Designing a minibinder for POC1 centriolar protein homolog B

A valine sits on a strand of POC1 centriolar protein homolog B, with an arginine a short way off on either side. Our starting design, a 90-residue minibinder, reaches this valine from two directions, laying a helix across the target's sheet and pairing a strand with its edge. Every structure here, and every conclusion about binding, comes from computational prediction rather than measurement.

The target sequence: MEDPVLERYFKGHKAAITSVDFSPNGKQLATASWDTFLMLWNFKPQARAYRYVGHKDVVTSVQFSPHGNLLASASRDRTVRLWIPDK

The starting binder: SFRFKFSIPAESEEERARLADEVLAKVMRGALEEAARRGRLKPYEVKAKESVTPDGNLEIELELDLDAEFMKAFLSSYFPDIKFLEERRQ

Structure prediction before any mutation:
């Protein structure tokens, strides 16, 4: 059964998710999607989710750096992007 | 920034497409590792141009502002048949 609170926090994508990665400290989740966006989800109460816009085609992969201070994505728009994840 | 090209053997269009996705995923991992090692905390973009060699292999040109020699070594560990071509610095 879906958790109503968790479902609310994961409604940011408009298409299938292609890749996920947990931050090294386990407190954040990064998701990539066919909708060309990355999303960054925080698991603490009342935390906001962040949308990362820039890719122009399917985002196929997402990964945190080992310390969690960078987030990277690969896309069929023929780019790899490094982002500074919000907290 | 640096530009360099490389090719990787492929036997079909379908294999070239899958391989291109795999290469970009590995470029992503390498860029993250290099940026983390150097303490880089700025947004950045690696650009790739994909094409096909006369022999039908996958050809990619990367444009990056990271240690190109690290990236070449990193890619070689995942793609042993990779062949690096001419490179230019911008």
């Amino acid at each position: 059964m879906e958790d109503p609170v968790l479902e609310r926090y994961f409604k940011g994508h408009k298409a299938a998710i292609t890749s996920v990665d947990f931050s090294p400290n386990g407190k954040q989740l990064a998701t990539a999607s066919w909708d060309t966006f990355l999303m960054l989800w925080n698991f603490k109460p009342q935390a906001r989710a962040y949308r990362y816009v820039g890719h122009k085609d399917v985002v196929t992969s997402v990964q945190f750096s080992p310390h969690g201070n960078l987030l990277a994505s690969a896309s069929r728009d023929r780019t790899v992007r490094l982002w500074i994840p919000d907290k | 920034s640096f530009r360099f090209k490389f090719s990787i053997p492929a036997e079909s269009e379908e294999e070239r497409a899958r391989l291109a996705d795999e290469v970009l995923a590995k470029v992503m991992r390498g860029a993250l590792e290099e940026a983390a090692r150097r303490g880089r905390l700025k947004p950045y973009e690696v650009k790739a141009k994909e094409s096909v060699t006369p022999d039908g292999n996958l050809e990619i040109e990367l444009e990056l502002d990271l240690d190109a020699e690290f990236m070449k070594a990193f890619l070689s560990s995942y793609f042993p048949d990779i062949k690096f071509l001419e490179e230019r610095r911008q």

That valine is the target's Val80. The binder's first helix lies over it and the neighboring strands, while the binder's second strand makes backbone hydrogen bonds to the target's Arg78, Val80 and Leu82. All mutations are in the binder. Each variant is built on and compared with the baseline, the best design so far.

Is Val27→Trp/Ala48→Trp expected to increase affinity for the target? Val27, in the helix, rests against the target's Val80, and Ala48, in the pairing strand, makes a backbone hydrogen bond to its Arg78.

Prediction: No, a large decrease is expected. Both tryptophans keep those contacts, and the helix gains some elsewhere, but the binder's Asp21 loses its salt bridge to the target's Arg76 and its Val46 stops packing on Val80. The bulky rings may shift the way the binder sits.

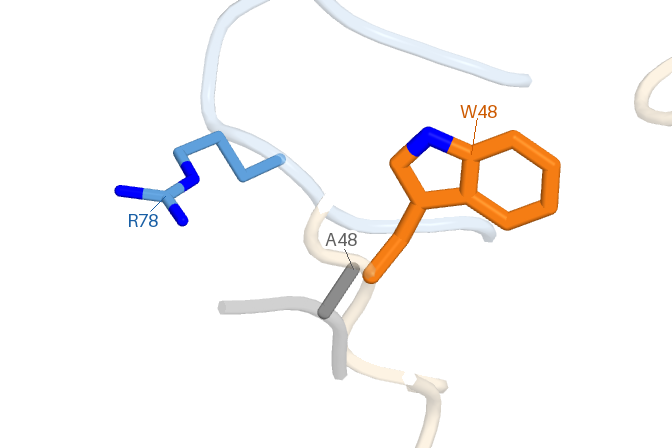
Ala48→Trp beside the target's Arg78, with the old side chain in gray, the new one in orange and target residues in blue. Dashes in these pictures mark polar contacts in a single prediction; only those that persist from model to model count as bonds in the text.

Is the Leu32→Phe/Leu41→Pro variant predicted to be a stronger binder? Leu32, in the helix, nestles among the target's Gln63, Phe64, Ser65, Leu70 and Ala72. Leu41, in a loop, touches the target's Asn69.

Prediction: No, it is much weaker, and no reliable bound structure emerges. Phenylalanine may fit the leucine's niche poorly, or proline may distort the loop.

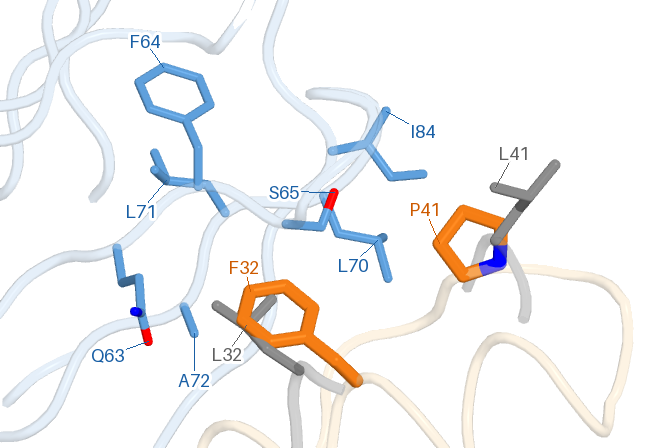
Leu32→Phe/Leu41→Pro with target residues including Gln63, Phe64, Leu70 and Ala72.

True or false: the Ala25→Ile/Met28→Tyr variant and the baseline are predicted to bind about equally? In the helix, Ala25 grazes the target's Ser61 and Ala74, while Met28 spreads across its Ser61, Val62, Ala72, Ser73, Ala74 and Val80.

Prediction: False, the variant binds far worse, and its placement is uncertain. The small target side chains here let the helix come close, which plausibly leaves little room for a rigid ring or a branched isoleucine.

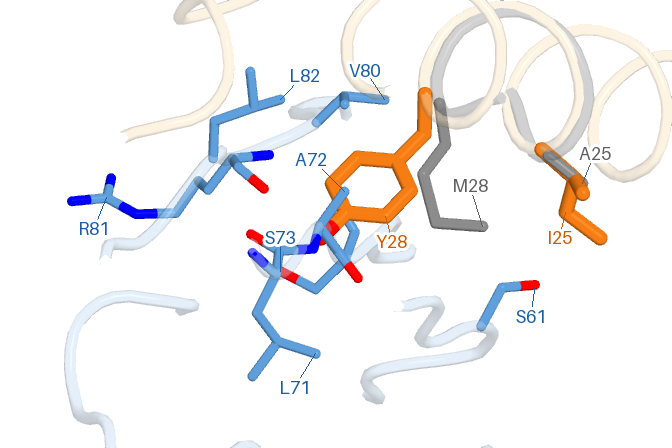
Met28→Tyr/Ala25→Ile laid onto the baseline's pose, near the target's Ser61, Ala72, Ser73 and Val80.

Is Leu24→Ala/Arg29→Pro/Leu32→Met expected to raise affinity? All are in the helix. Leu24 brushes the target's Ala74, Ser75, Arg78 and Val80, Arg29 brushes its Gln63, and Leu32 fills the niche by its Leu70.

Prediction: No, a steep drop is expected, with no dependable model of the complex. Proline is a natural suspect because it cannot donate the backbone hydrogen bond a helix needs, though losing either leucine could also matter.

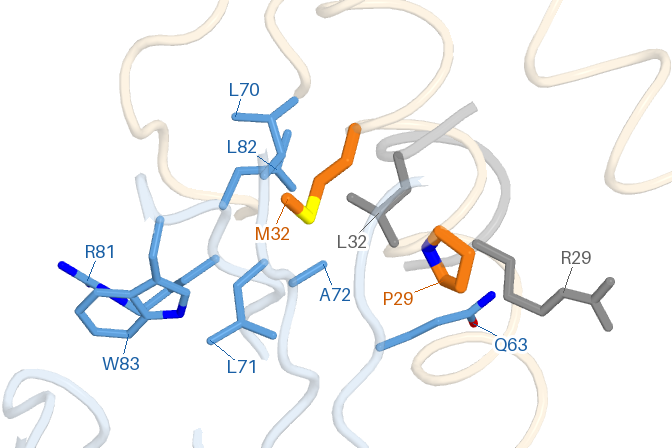
Leu32→Met/Arg29→Pro laid onto the baseline's pose, near the target's Gln63, Leu70, Ala72 and Leu82.

Does Asp21→Glu/Ala36→Lys/Glu45→Asp make a stronger predicted binder? In the helix, Asp21 forms a salt bridge with the target's Arg76, and Ala36 lies just against its Ser65, Pro66 and Leu70. Glu45, in the strand, packs on the target's Thr79 and Arg81 and pairs with that arginine's charge.

Prediction: No, a much weaker one, with no clear way of docking. The acid swaps preserve charge but change reach, aspartate is a poor strand former, and lysine may crowd the helix. Any of these could contribute.

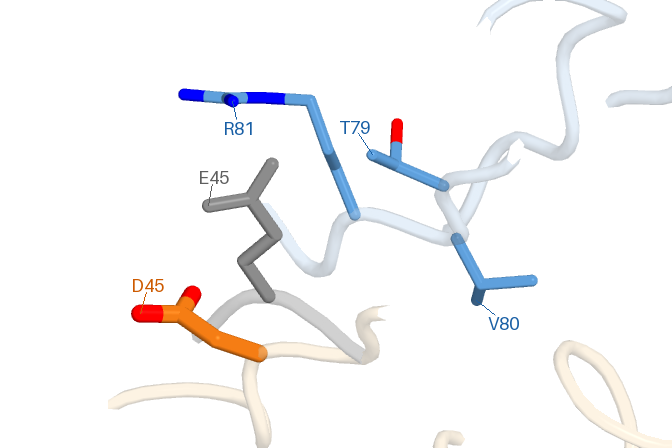
Glu45→Asp laid onto the baseline's pose, beside the target's Thr79, Val80 and Arg81.

True or false: Met28→Leu/Val46→Tyr/Ala48→Trp leaves predicted binding about the same? Met28 covers the patch around the target's Ala72. In the strand, Val46 packs on and hydrogen bonds to the target's Val80, and Ala48 bonds to the backbone of its Arg78.

Prediction: False, binding is far worse, and the model cannot place the binder with confidence. Two large aromatics on the same face of the strand may crowd the junction with the helix, although their effect cannot be separated from the leucine's.

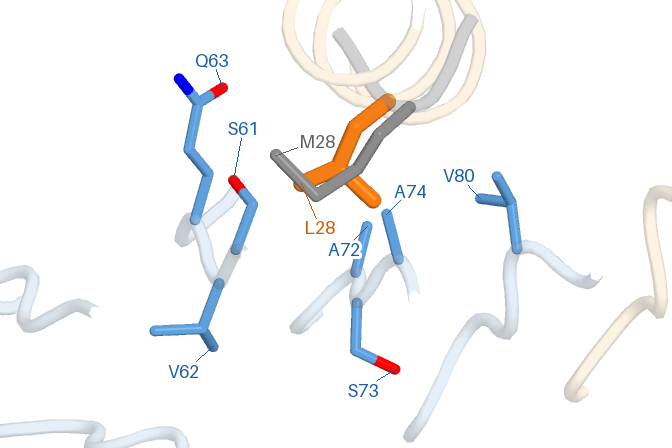
Met28→Leu with target residues including Ser61, Ala72, Ala74 and Val80.

Should we expect higher affinity from Val27→Met/Leu32→Ala? These helix residues contact the target's Val80 and its Leu70 niche, respectively.

Prediction: No, much lower affinity is expected, and no trustworthy pose appears. Alanine probably leaves the niche underfilled. Larger, smaller and more flexible replacements for Leu32 have now all fared badly, suggesting that shape matters, but each came with other mutations.

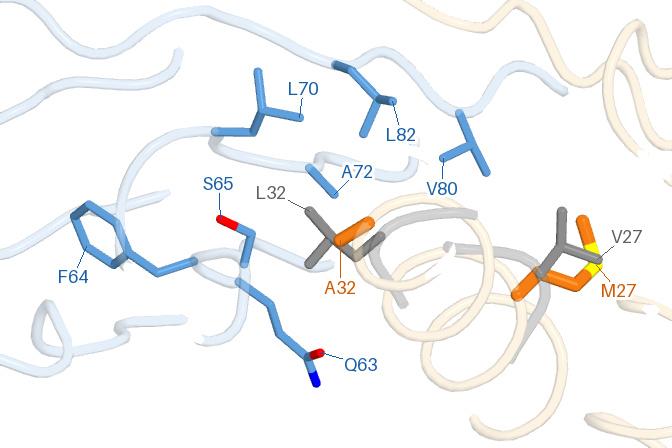
Leu32→Ala/Val27→Met with target residues including Gln63, Leu70, Ala72 and Val80.

Is the Met28→Lys/Ala31→Leu/Arg40→Glu variant modelled as a stronger binder? Met28 is the helix's broad contact around the target's Ala72. Nearby Ala31 only skims the target's Leu82, and Arg40, in the loop, skims its Leu70.

Prediction: No, it binds about as well, so the baseline stays. Lys28 keeps much of methionine's footprint and adds a hydrogen bond to the target's Gln63. Leu31 reaches the target's Val80, while Glu40 stays peripheral. Other packing shifts, with the binder's Leu24 gaining contact and its Leu32 and Val46 losing some. Lysine's long, unbranched chain may mimic methionine, or Leu31 may compensate for it.

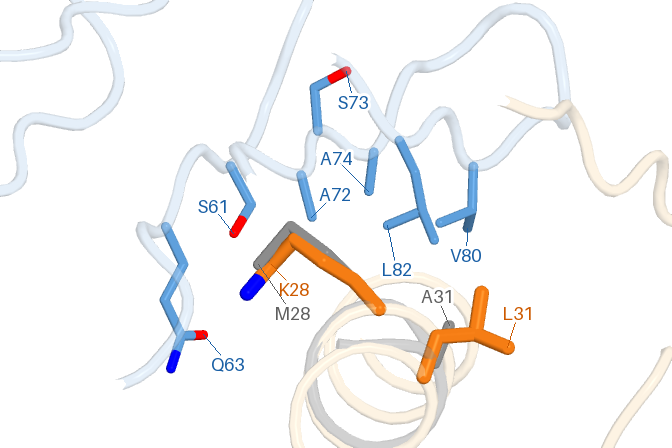
Met28→Lys/Ala31→Leu with target residues including Gln63, Ala72, Val80 and Leu82.

True or false: the Arg29→Lys/Arg38→Ala/Glu50→Asp variant and the baseline have similar predicted affinity? In the helix, Arg29 grazes the target's Gln63 and Arg38 makes no consistent contact. Glu50, in the strand, only just reaches the target's Arg78.

Prediction: False, the variant binds better and becomes the baseline. Asp50 packs against Arg78 and forms a salt bridge with it, while Lys29 and Ala38 leave the contacts as they were. The shorter acid seems to put its charge where the arginine can use it, making it the likeliest contributor, though it is not tested alone.

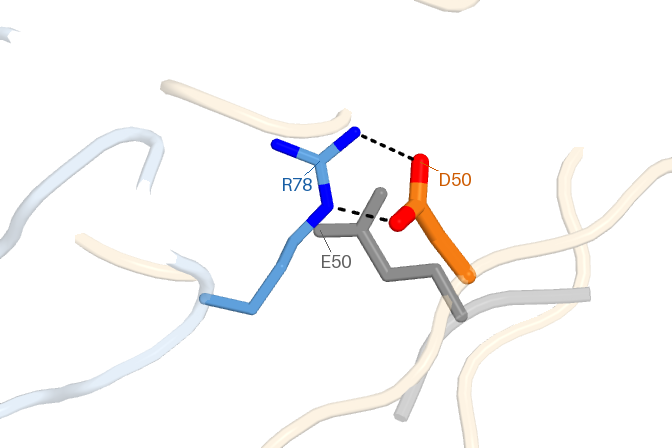
Glu50→Asp beside the target's Arg78.

Is Lys42→Arg/Tyr44→Ile/Asp50→Gln expected to increase affinity? Lys42, in the loop, lightly touches the target's Leu70, Leu82 and Ile84. Tyr44, in the strand, packs on and hydrogen bonds to Leu82, and Asp50 holds the new salt bridge.

Prediction: No, a large decrease is expected. Ile44 keeps its contacts and Arg42 only brushes Ile84, but neutral Gln50 gives up the salt bridge and hardly meets Arg78. The binder's Asp21 and Leu32 also lose some packing. This fits the idea that a well-placed negative charge at position 50 helps.

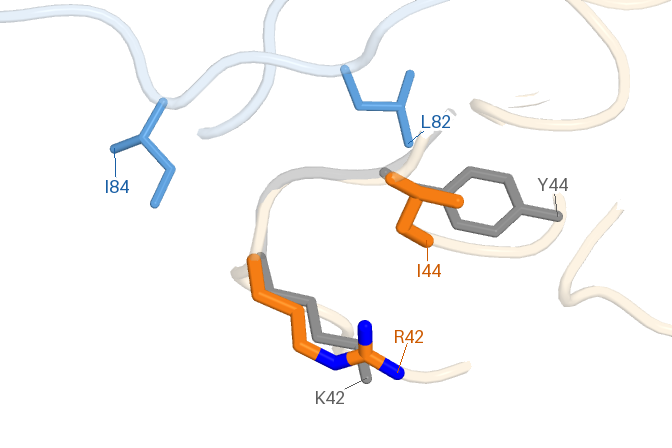
Tyr44→Ile/Lys42→Arg beside the target's Leu82 and Ile84.

Is Met28→Thr/Ala48→Tyr predicted to give a stronger binder? Met28 spans the target's surface from Ser61 to Val80, and Ala48 meets its Arg78 through the backbone.

Prediction: No, a far weaker one. Tyr48 adds packing on Arg78, but Thr28 touches only the target's Ala72 and Val80. The binder's Leu24 gains contact while its Asp21, Val27 and Leu32 lose some. Threonine looks too short to cover the patch, and the ring at 48 may carry its own cost.

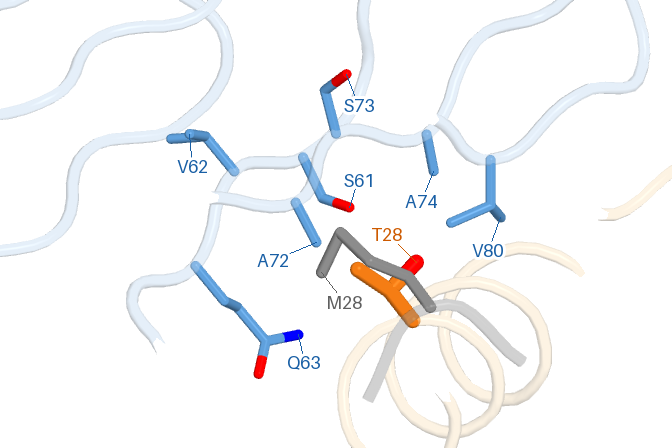
Met28→Thr with target residues including Ser61, Ala72, Ala74 and Val80.

True or false: Leu24→Phe/Leu41→Met is predicted to bind about as well as the baseline? Leu24, in the helix, sits lightly against the target's Arg78 and its neighbors. Leu41, in the loop, now packs on both Asn69 and Leu70 of the target.

Prediction: False, it binds much worse. Phe24 packs on Arg78, but Met41 retains only Asn69. The binder's Leu32 also lets go of Leu70, and its Asp21 stops packing on the target's Arg76. The ring may nudge the helix out of place.

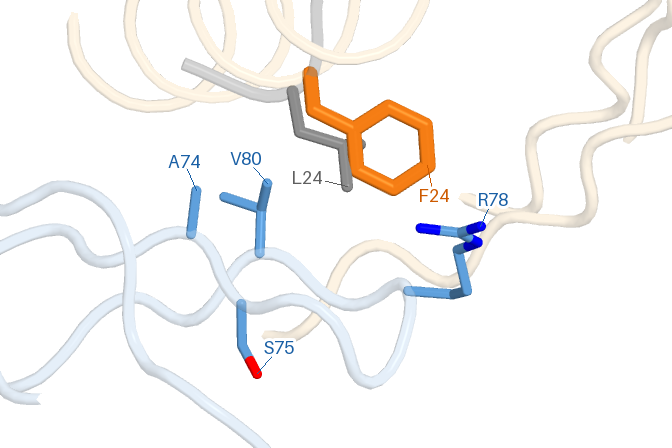
Leu24→Phe beside the target's Ala74, Ser75, Arg78 and Val80.

Is an affinity gain expected from Met28→Leu/Arg40→Phe/Glu45→Met? Met28 seats the helix around the target's Ala72, Arg40 grazes its Leu70 from the loop, and Glu45 lies on its Thr79 and salt-bridges its Arg81.

Prediction: No, a large loss is expected. Leu28 covers nearly the same patch, Phe40 stays marginal, and Met45 keeps the packing without the salt bridge. The binder's Leu32 and Leu41 both lose the target's Leu70. Branching at 28 may alter how the helix sits, but these contacts do not clearly explain so large a drop.

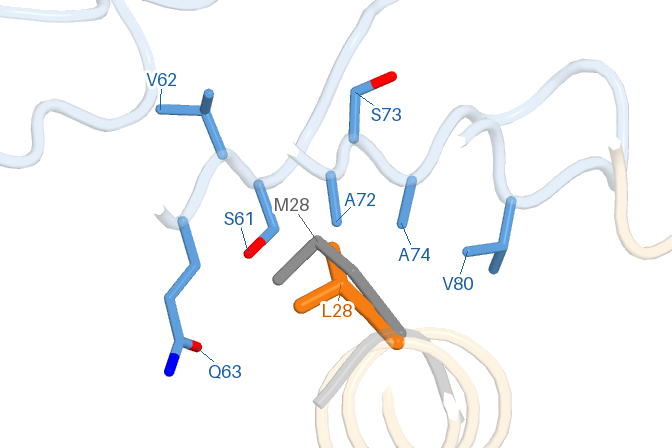
Met28→Leu with target residues including Ser61, Gln63, Ala72 and Val80.

Is the Glu45→Val/Val46→Ile variant a stronger predicted binder? These strand neighbors sit opposite the target's Thr79, Val80 and Arg81, with Glu45 supplying the salt bridge and Val46 a backbone hydrogen bond and packing on Val80.

Prediction: Yes, it is stronger, and it becomes the baseline. Val45 still packs on Thr79 and Arg81, and Ile46 keeps both interactions with Val80. No contact is gained, and the salt bridge proves dispensable. Valine branches at the beta carbon and favors strands more than glutamate, aspartate or methionine, so it may steady the pairing. Isoleucine's extra carbon may also improve the fit.

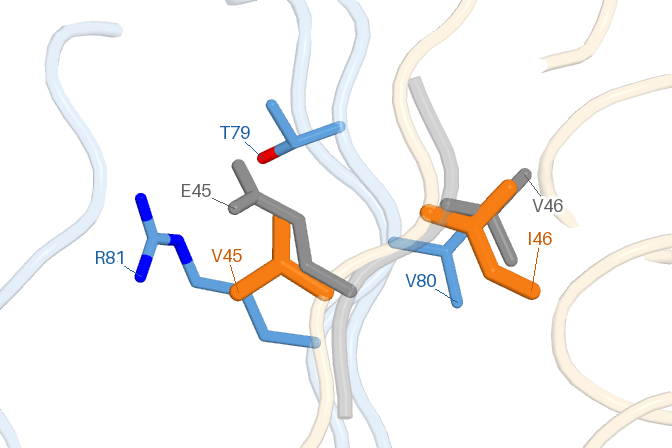
Glu45→Val/Val46→Ile beside the target's Thr79, Val80 and Arg81.

True or false: Phe4→Ile/Ser7→Ala/Leu41→His and the baseline are predicted to bind about equally? Phe4 and Ser7, in the binder's first strand, make no consistent target contact. Leu41 rests on the target's Asn69 and Leu70.

Prediction: True, about equally, and the baseline is kept. Ile4 and Ala7 stay clear of the target. His41 packs on Asn69 and hydrogen bonds to it but leaves Leu70. The binder's Leu32 trades Leu70 for the target's Leu82, and its Leu24 picks up Val80. The polar contact may offset the lost hydrophobic ones.

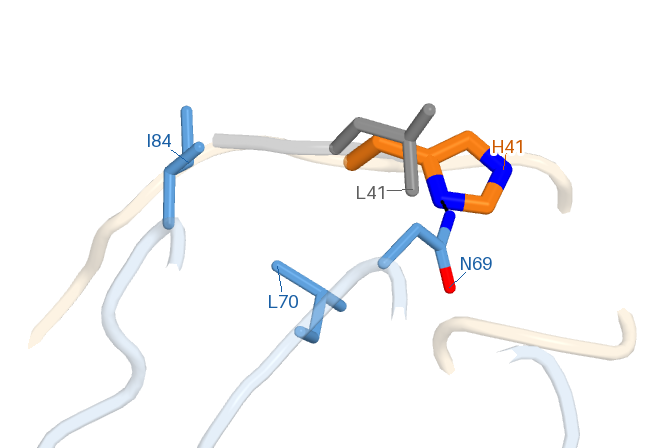
Leu41→His beside the target's Asn69, Leu70 and Ile84.

Is Asp21→Asn/Leu24→Phe/Ala31→Asn expected to improve affinity? Along the helix, Asp21 salt-bridges the target's Arg76, Leu24 now packs on its Arg78, and Ala31 skims its Leu82.

Prediction: No, a sharp fall is expected, without a credible bound pose. Asn21 lacks the charge for a salt bridge, Phe24 adds bulk, and Asn31 puts a polar, helix-disfavoring residue beside a hydrophobic surface. Their separate effects are unknown.

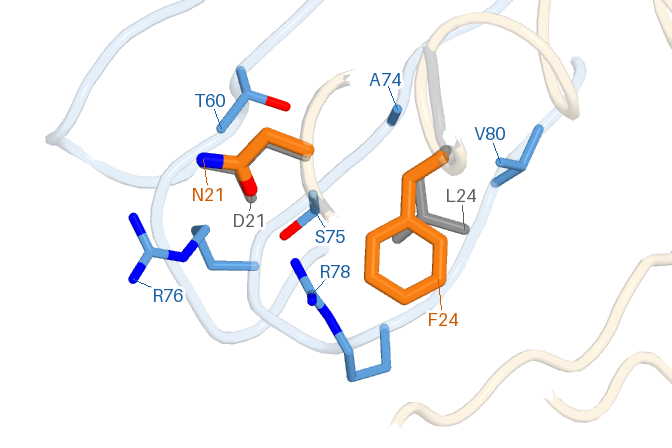
Asp21→Asn/Leu24→Phe laid onto the baseline's pose, near the target's Ala74, Arg76, Arg78 and Val80.

The best design overall carries Arg29→Lys/Arg38→Ala/Glu45→Val/Val46→Ile/Glu50→Asp. It is predicted to bind far better than the starting design, with a confidently modelled interface.

Its sequence: SFRFKFSIPAESEEERARLADEVLAKVMKGALEEAARAGRLKPYVIKAKDSVTPDGNLEIELELDLDAEFMKAFLSSYFPDIKFLEERRQ

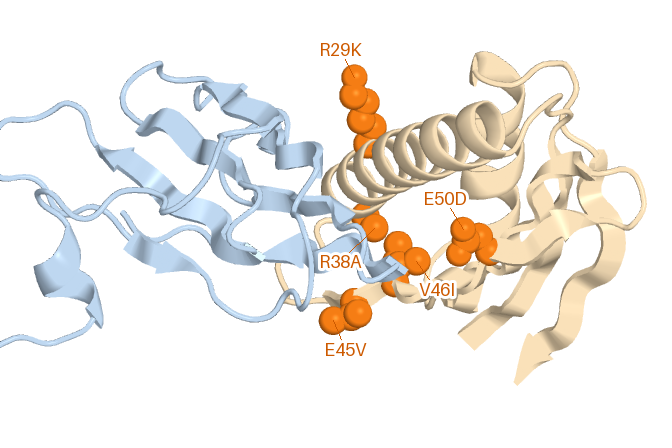
The whole final complex, with the target in pale blue, the binder in pale orange and side chains that differ from the start as orange spheres.

So what does this target want? Since every variant combines mutations, the lessons for single positions are inferences. The predictions favor a binder strand that hydrogen bonds to the target's Arg78, Val80 and Leu82 through positions 48, 46 and 44, with a small Ala48, beta-branched Val45 and Ile46, and Tyr44 against Leu82. Aspartates at binder positions 21 and 50 suit the target's Arg76 and Arg78, whereas its Arg81 does not need an acidic partner.

On the helix, they favor a long, unbranched side chain at 28, methionine or possibly lysine, over the patch around the target's Ala72, with Leu32 in the Leu70 niche and Leu24 and Val27 alongside. In the binder's loop, Pro43 rests on the target's Ile84, and position 41 accepts leucine or histidine next to its Asn69. The changes to avoid, as far as these predictions go, are aromatic rings at 24, 27, 28, 32, 46 or 48, short side chains at 28 or 32, proline in the helix, and neutralizing either aspartate.